# Designing a nanobody against a Phocaeicola immunoglobulin-like domain-containing protein

The target is an immunoglobulin-like domain-containing protein from Phocaeicola: MRVVPCVLGTSSDFICVDIFNNSDFRISCGTYYDFQRFQFNKWVDIDFGDMAWEAGIYYINRKRNRVLKCYLNKEKYKYTPGKYRVIKYVTIEKEIYEKRKVVADFILK

The starting nanobody, numbered sequentially rather than by an antibody scheme: DVQLQESGGGLVQAGGSLRLSCAASGSISSFYSVGWWRQAPGKEREFVARIKWSGSIKLADSVKGRFTISIDSAENTLALQMNRLKPEDTAVYYCFAVEYSNYWGQGTQVTVSS

Predicted complex (target, then binder):
């Protein structure tokens, strides 16, 4: 997974992540994501507080990619310049479904 | 569709303890976040505690040092141990989980008498 420029322009309110499915299986994820900030030589969770997540499921067919938006929620957290990362949680739809996290770093200036 | 069922609510005197449990129709440890919220009469629903899939735990400031949140993987339940209860802890307590959607239990009443 990597952070990419958004197709319809860049917004200060969200980042775009490109998730590429290199597997032979369909993968899926929900709307949920975590942000972390690199502070004091470790990754620290960004707490959005009382956040409701929209219901939804995104499918990515084998060998395909999908660009998803991850909102910064600036009304819930004050961002400062620094190194950040986004975490998405995906399910690999094999015979036994396997959950994995995918991570991408980005810099806010 | 995920179903959440709370248990363990009731009436208790101030200073007492209660343990709430939440059973899920799916694996409780597979949710991205699981936790507890509460709502007192005439007030907005407020956060109590949660555990993320990473193992990260957060408690509200008003309950730190008194409440403990845990997952029992063997019983497939989320628990809230509530110690040194105060009248202001009186509320309906809701189990909450996040995966592809937000899931809420029906709630369990906790009443703390002085």
């Amino acid at each position: 997974m990597r952070v990419v420029p958004c197709v319809l322009g860049t917004s200060s309110d969200f980042i775009c992540v490109d998730i590429f499915n290199n597997s032979d299986f369909r993968i899926s994820c929900g709307t949920y994501y975590d942000f972390q900030r690199f502070q004091f030589n470790k990754w620290v969770d960004i707490d959005f507080g009382d956040m409701a997540w929209e219901a939804g499921i995104y499918y990515i067919n084998r060998k395909r990619n999908r660009v998803l938006k991850c909102y910064l929620n600036k009304e819930k957290y004050k961002y400062t310049p620094g190194k950040y990362r986004v975490i998405k949680y995906v399910t690999i739809e094999k015979e036994i479904y396997e959950k994995r996290k995918v991570v991408a770093d980005f810099i806010l200036k | 569709d995920v179903q959440l069922q709370e248990s363990g609510g009731g009436l208790v005197q101030a200073g007492g303890s209660l343990r709430l449990s939440c059973a899920a129709s799916g694996s409780i440890s597979s949710f991205y976040s699981v936790g507890w919220w509460r709502q007192a009469p005439g007030k907005e629903r407020e956060f109590v505690a949660r555990i993320k899939w990473s193992g990260s735990i957060k408690l509200a400031d008003s309950v730190k040092g008194r409440f403990t949140i845990s997952i029992d993987s063997a019983e497939n339940t989320l628990a809230l141990q509530m110690n040194r209860l105060k009248p202001e802890d009186t509320a309906v307590y809701y189990c909450f989980a996040v995966e592809y959607s937000n899931y809420w239990g029906q709630g369990t009443q906790v009443t703390v008498s002085s």

Every structure and binding change here is a computed prediction, not a measurement.

## CDR3 and the neighboring loops

What does Tyr100Ala/Ser101Leu do in the nanobody's CDR3? Predicted binding is reduced. The mutant gives up an aromatic ring and gains a greasy neighbor, but neither it nor the starting design settles into a reliable pose, so there are no contacts to compare.

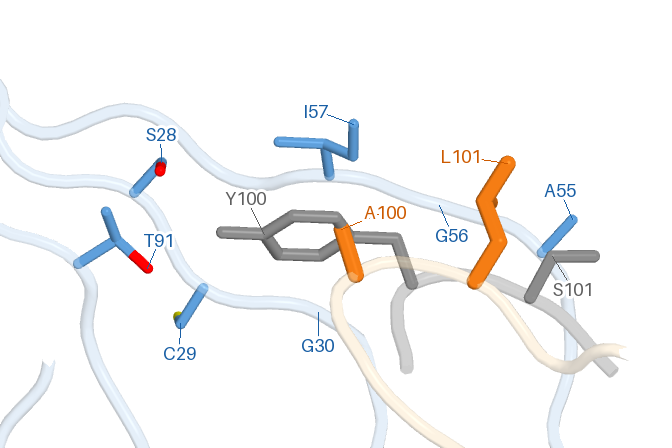
Tyr100Ala/Ser101Leu near target Ser28, Ala55 and Ile57, with old side chains gray, new ones orange and target residues blue. Here and below, any dashes link polar atoms that lie close in one sampled model; some don't hold up in repeat predictions, and the text doesn't count them.

How about Val98Phe/Glu99Gln, earlier in the same loop? It ranks worse than the start. One side chain grows and the other loses its charge, with the binding mode still unresolved.

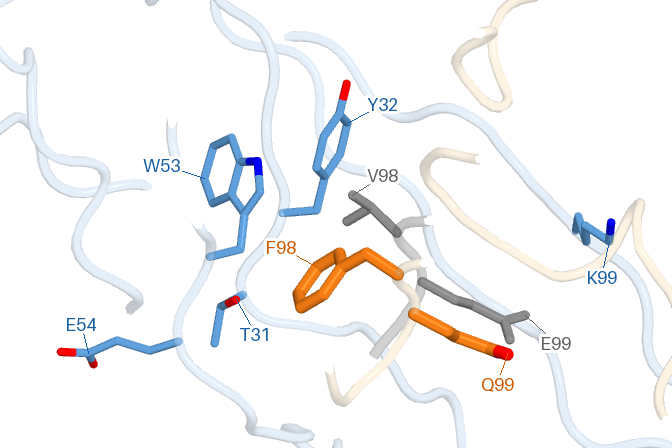
Val98Phe/Glu99Gln with target Tyr32, Trp53 and Lys99.

Does Ser30Glu/Asn102Lys, which adds charges to CDR1 and CDR3, help? The mutant underperforms the start in silico. Again, no dependable pose shows why.

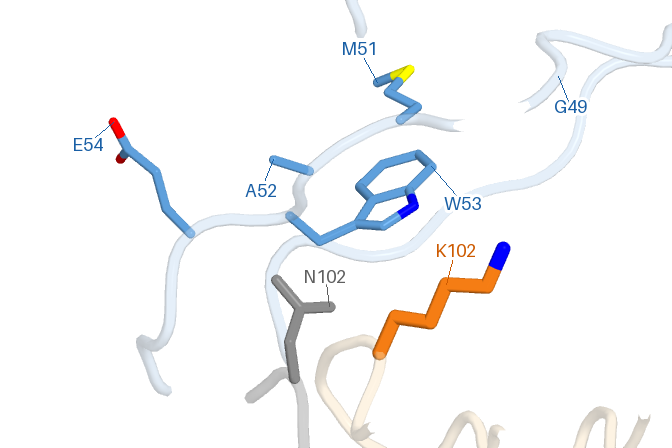
Asn102Lys with target Met51, Ala52 and Trp53.

And Lys58Asn/Asn102Val, removing a CDR2 charge and a CDR3 amide? This is expected to be a weaker binder. Its placement is uncertain too, and the starting sequence remains the best design so far.

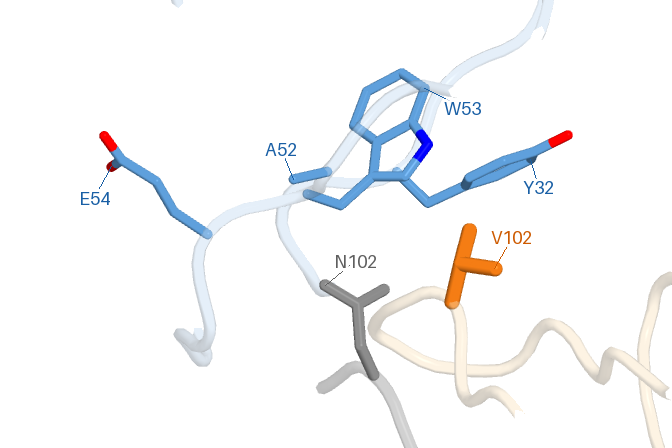
Asn102Val with target Ala52, Trp53 and Glu54.

## CDR2 and its surroundings

What happens with Ser33Met/Trp53Tyr? Predicted binding is improved, and a well-defined pose appears. Met33 in CDR1 rests against target Tyr32, while Tyr53 in CDR2 lies against Tyr89 and Lys99 on the target's strands. Both offer plausible nonpolar contact, so the credit cannot be divided. The pair is carried forward.

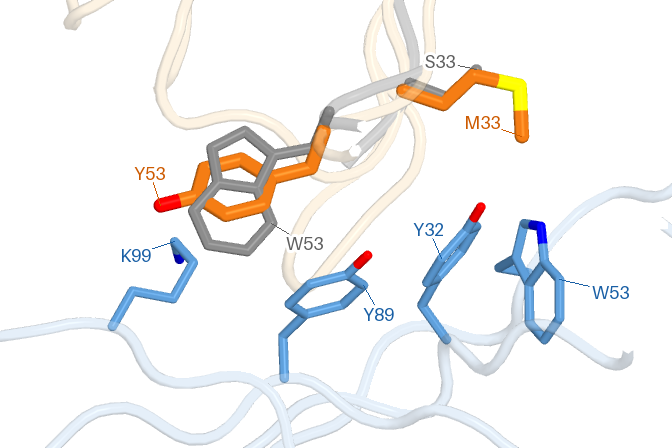
Ser33Met/Trp53Tyr with target Tyr32, Tyr89 and Lys99.

How does Tyr53Trp/Tyr100Phe compare? It ranks far worse, and the pose dissolves. The binder's Tyr100 had hydrogen-bonded to target Ser28 and Thr91, touched Cys29, Gly30 and Ile57, and paired backbones with Gly56. Phenylalanine lacks its hydroxyl, while tryptophan at 53 may fit less well against target Tyr89. Either could matter.

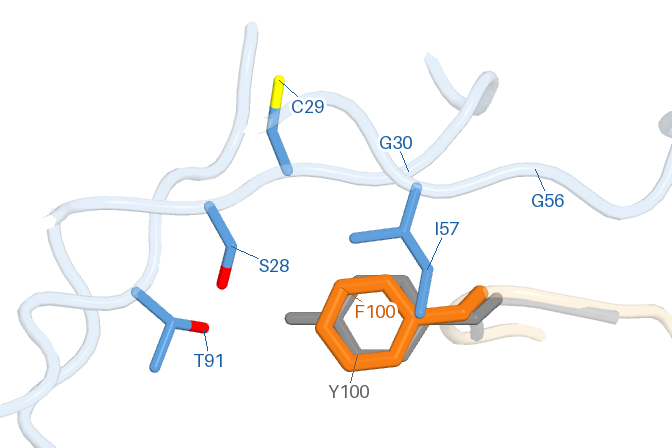
Tyr100Phe with target Ser28, Gly56, Ile57 and Thr91.

Can the charged pair Tyr53Glu/Ser54Arg work in CDR2? Predicted binding is sharply reduced, with no reliable pose. Glutamate might seem a partner for target Lys99, but it lacks the ring that lay there. Arginine also replaces a small serine that only grazed target Tyr89.

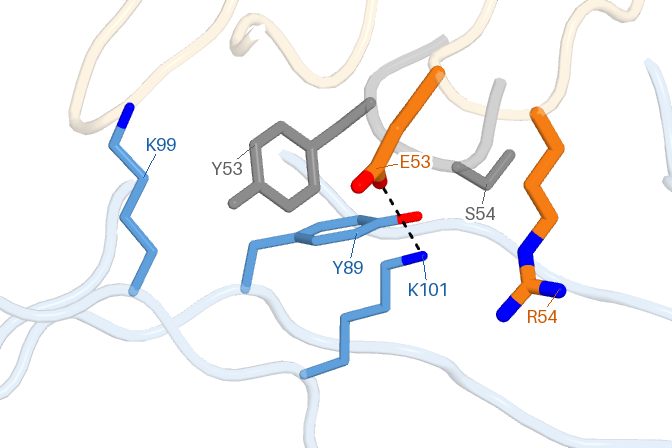
Tyr53Glu/Ser54Arg with target Tyr89, Lys99 and Lys101.

What comes of Ser56Asn/Ser101Arg? Predicted binding is essentially unchanged. Asn56 keeps serine's hydrogen bond to target Asp45. Arg101 makes fuller contact with target Ala55, but the binder's Asn102 stops packing against target Trp53. These shifts may cancel, and neither mutation is kept.

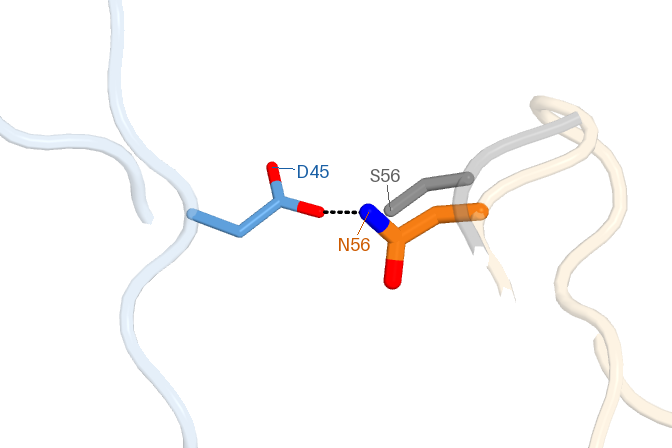
Ser56Asn with target Asp45.

## CDR1 and CDR3 around target Tyr32

What does Tyr32His/Met33Leu do in CDR1? It outperforms the best design so far in silico and takes its place. His32 retains the packing against target Tyr32 and Tyr89 but loses a hydrogen bond to the Gly30 backbone. Leu33 only brushes target Tyr32, where methionine sat more fully. These lighter contacts do not explain the gain.

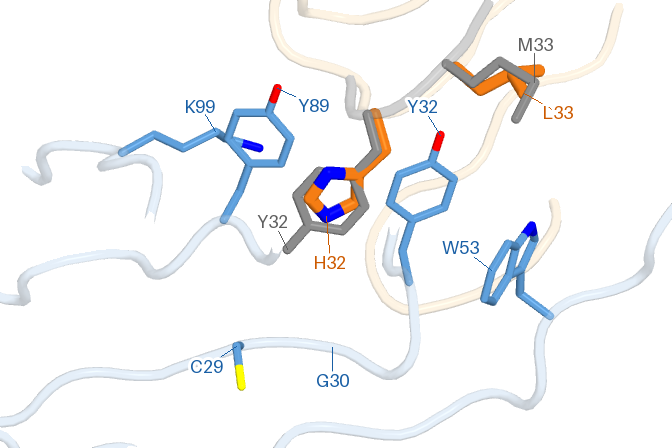
Tyr32His/Met33Leu with target Gly30, Tyr32 and Tyr89.

Is Val98Ile/Ser101Arg useful in CDR3? The change is computed to be unfavorable. Ile98 keeps valine's contact with target Trp53 and also reaches target Tyr32, while position 101 sits against Ala55 both before and after. Nothing in these contacts accounts for the decline.

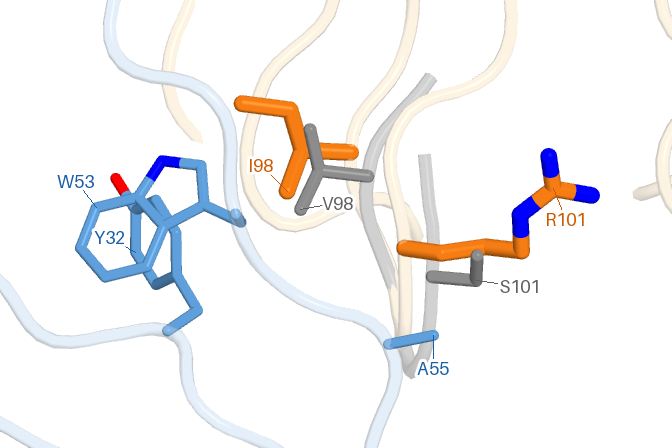
Val98Ile/Ser101Arg with target Tyr32, Trp53 and Ala55.

What about Val98Ile/Tyr100Asp? This mutant also ranks worse. Ile98 again reaches target Tyr32. Asp100 preserves the backbone hydrogen bond to target Gly56 but loses tyrosine's bond to Ser28 and its packing against Cys29, Gly30 and Ile57. That loss may contribute, though isoleucine is common to both mutants.

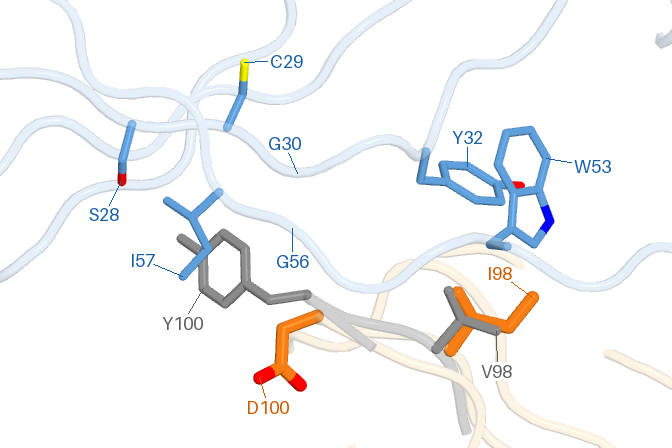
Val98Ile/Tyr100Asp with target Ser28, Tyr32, Trp53 and Gly56.

## CDR2 at the target's strands, CDR3 at its loops

How does Tyr53Phe/Ser54Arg fare? It is expected to be a much weaker binder, and its pose is no longer defined. Phenylalanine retains the ring that faced target Tyr89 and Lys99, so a ring alone is not enough in this pairing. Arg54 appears in both this mutant and the glutamate one, and may be too large or too positive near target Lys99.

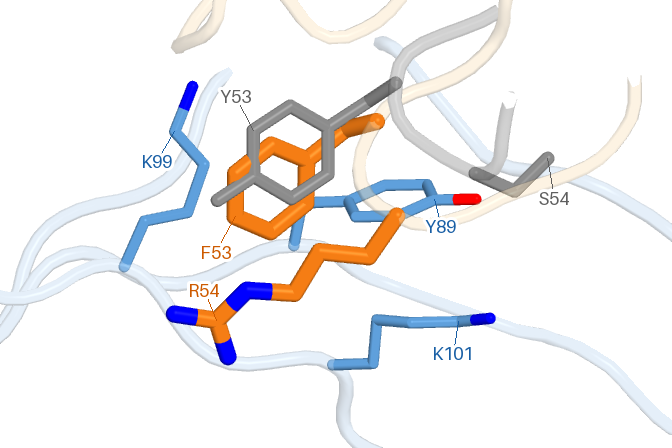
Tyr53Phe/Ser54Arg with target Tyr89, Lys99 and Lys101.

What follows from Tyr100Gln/Asn102Val? Predicted binding falls steeply, leaving no trustworthy pose. Glutamine removes the ring from target Cys29, Gly30 and Ile57. Asn102 had nestled against target Ala52 and Trp53 and hydrogen-bonded to the Trp53 backbone, which valine's side chain cannot do. Two likely anchors change at once.

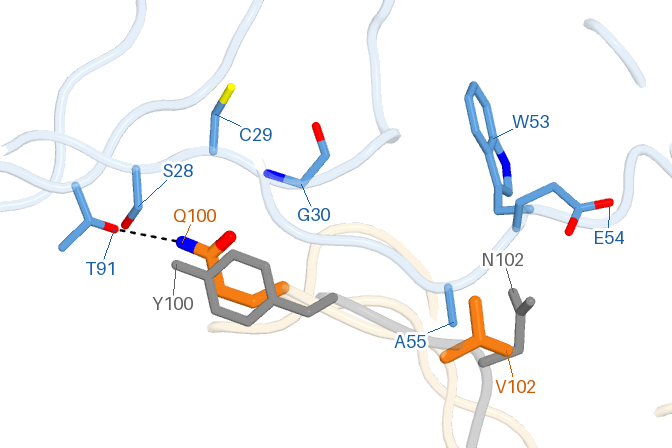
Tyr100Gln/Asn102Val with target Ser28, Gly30 and Trp53.

Does CDR2 have room for Ser54Trp/Ser56His? The mutant underperforms by a wide margin in silico and has no settled placement. The serines made only glancing contact with target Tyr89 and Asp45, respectively. Bulky rings may crowd the loop instead of filling a gap.

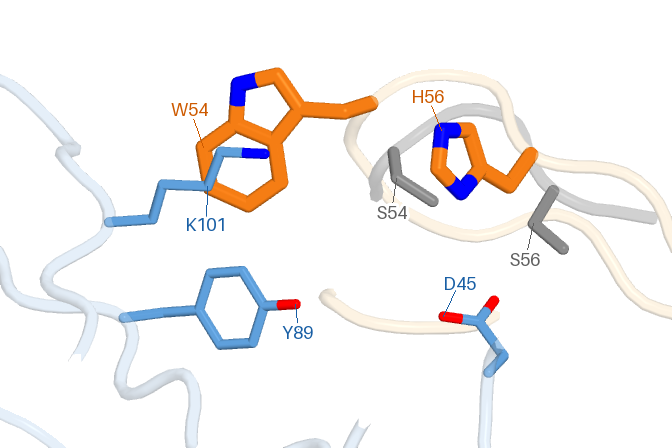
Ser54Trp/Ser56His with target Asp45, Tyr89 and Lys101.

## The loops facing target Ala55 and Lys99

What is the effect of Glu99Pro/Ser101Arg in CDR3? Predicted binding is greatly improved, making this the best design so far. The binder's Glu99 had formed a salt bridge with target Lys99, whereas Pro99 has no lasting target contact. Arg101 lies against target Ala55, as serine did.

Elsewhere, framework Trp37 gains contact with target Gly49, Arg50 forms a salt bridge with target Asp47, and Lys52 meets target Asp45. Lys58 stops packing against target Asp47, and Tyr100 leaves target Cys29 and Gly30. Proline restricts the backbone and may reshape CDR3, reseating the nanobody. Earlier mutants with Arg101 brought no gain, which points toward proline, but it is never tested alone.

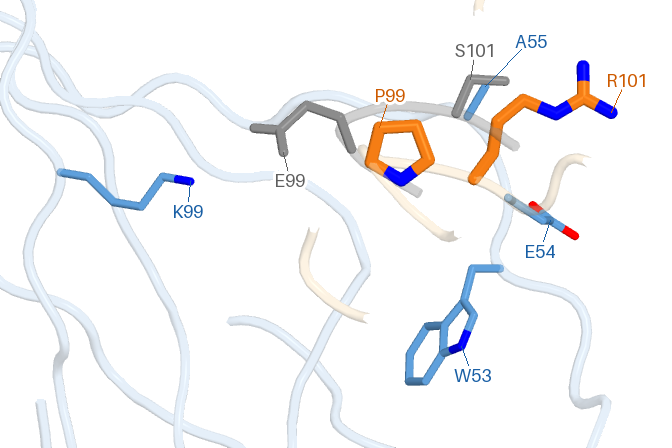
Glu99Pro/Ser101Arg with target Trp53, Ala55 and Lys99.

How does Tyr53Arg/Arg101Val perform? It ranks far worse and loses its defined pose. Arginine replaces the ring against target Tyr89 and brings positive charge toward target Lys99, a likely mismatch. Valine also shortens the side chain that met target Ala55, so the cause is not isolated.

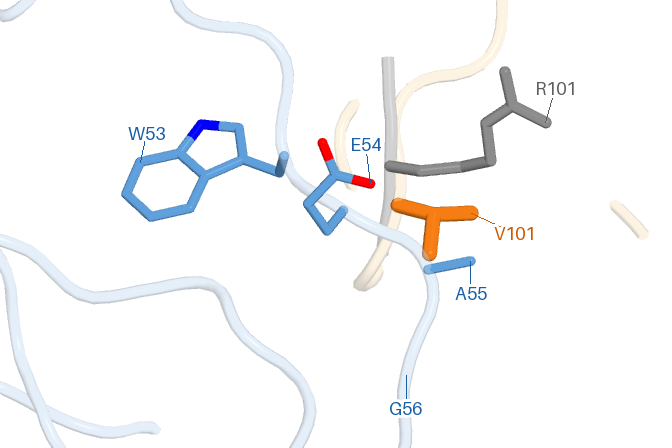
Arg101Val with target Trp53, Glu54 and Ala55.

What does Ser30Val/Leu33Tyr bring to CDR1? It is computed to be unfavorable. Val30 keeps the hydrogen bond to target Lys99, since that comes from the binder's backbone. Tyr33 skims target Tyr32, like leucine, and also Gly49. Lys52 gains a salt bridge with target Asp47 and Trp104 meets target Asp50, so the contacts leave the decline unexplained.

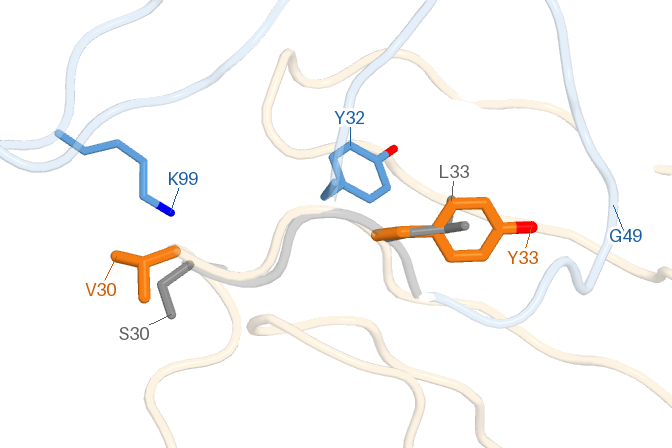
Ser30Val/Leu33Tyr with target Tyr32, Gly49 and Lys99.

## What this target wants from a binder

The best design overall carries Tyr32His/Ser33Leu/Trp53Tyr/Glu99Pro/Ser101Arg. It ranks far better than the start and has a confidently predicted interface: DVQLQESGGGLVQAGGSLRLSCAASGSISSFHLVGWWRQAPGKEREFVARIKYSGSIKLADSVKGRFTISIDSAENTLALQMNRLKPEDTAVYYCFAVPYRNYWGQGTQVTVSS

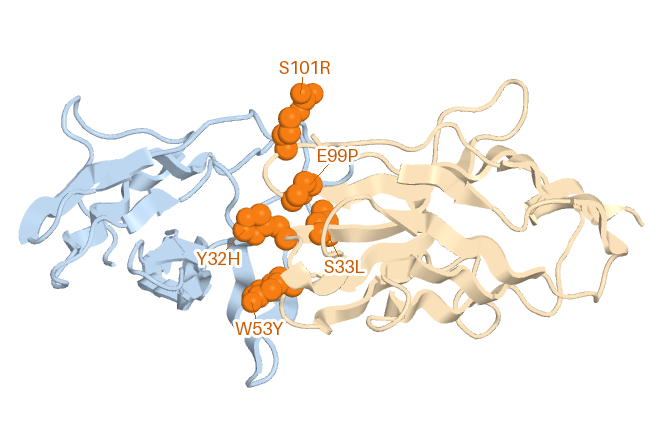
The final complex, with the target pale blue, the binder pale orange and side chains that differ from the start as orange spheres.

The predictions favor positive and polar CDR2 side chains against the target's aspartates. Arg50 forms salt bridges with Asp45 and Asp47, Lys52 with Asp34 and Asp45, and Lys58 with Asp47, while Ser56 hydrogen-bonds to Asp45. The importance of these residues is inferred from the modelled contacts.

Rings suit the neighboring surface. The binder's Tyr53 lies against target Tyr89 and Lys99, His32 against target Tyr32 and Tyr89, and Trp37 against target Gly49 and Asp50. The backbone at binder position 30 adds a hydrogen bond to target Lys99.

In CDR3, the predictions favor a compact Val98 against target Tyr32 and Trp53, proline at 99, and Tyr100 and Arg101 over target Ala55. At 102, asparagine's amide can hydrogen-bond to the backbone of target Met51 and Trp53.

They argue against replacing the binder's Tyr53, Tyr100 or Asn102, or enlarging Ser54 or Val98. Every mutant that does so ranks worse, although each carries two mutations, so no single substitution is shown to be responsible.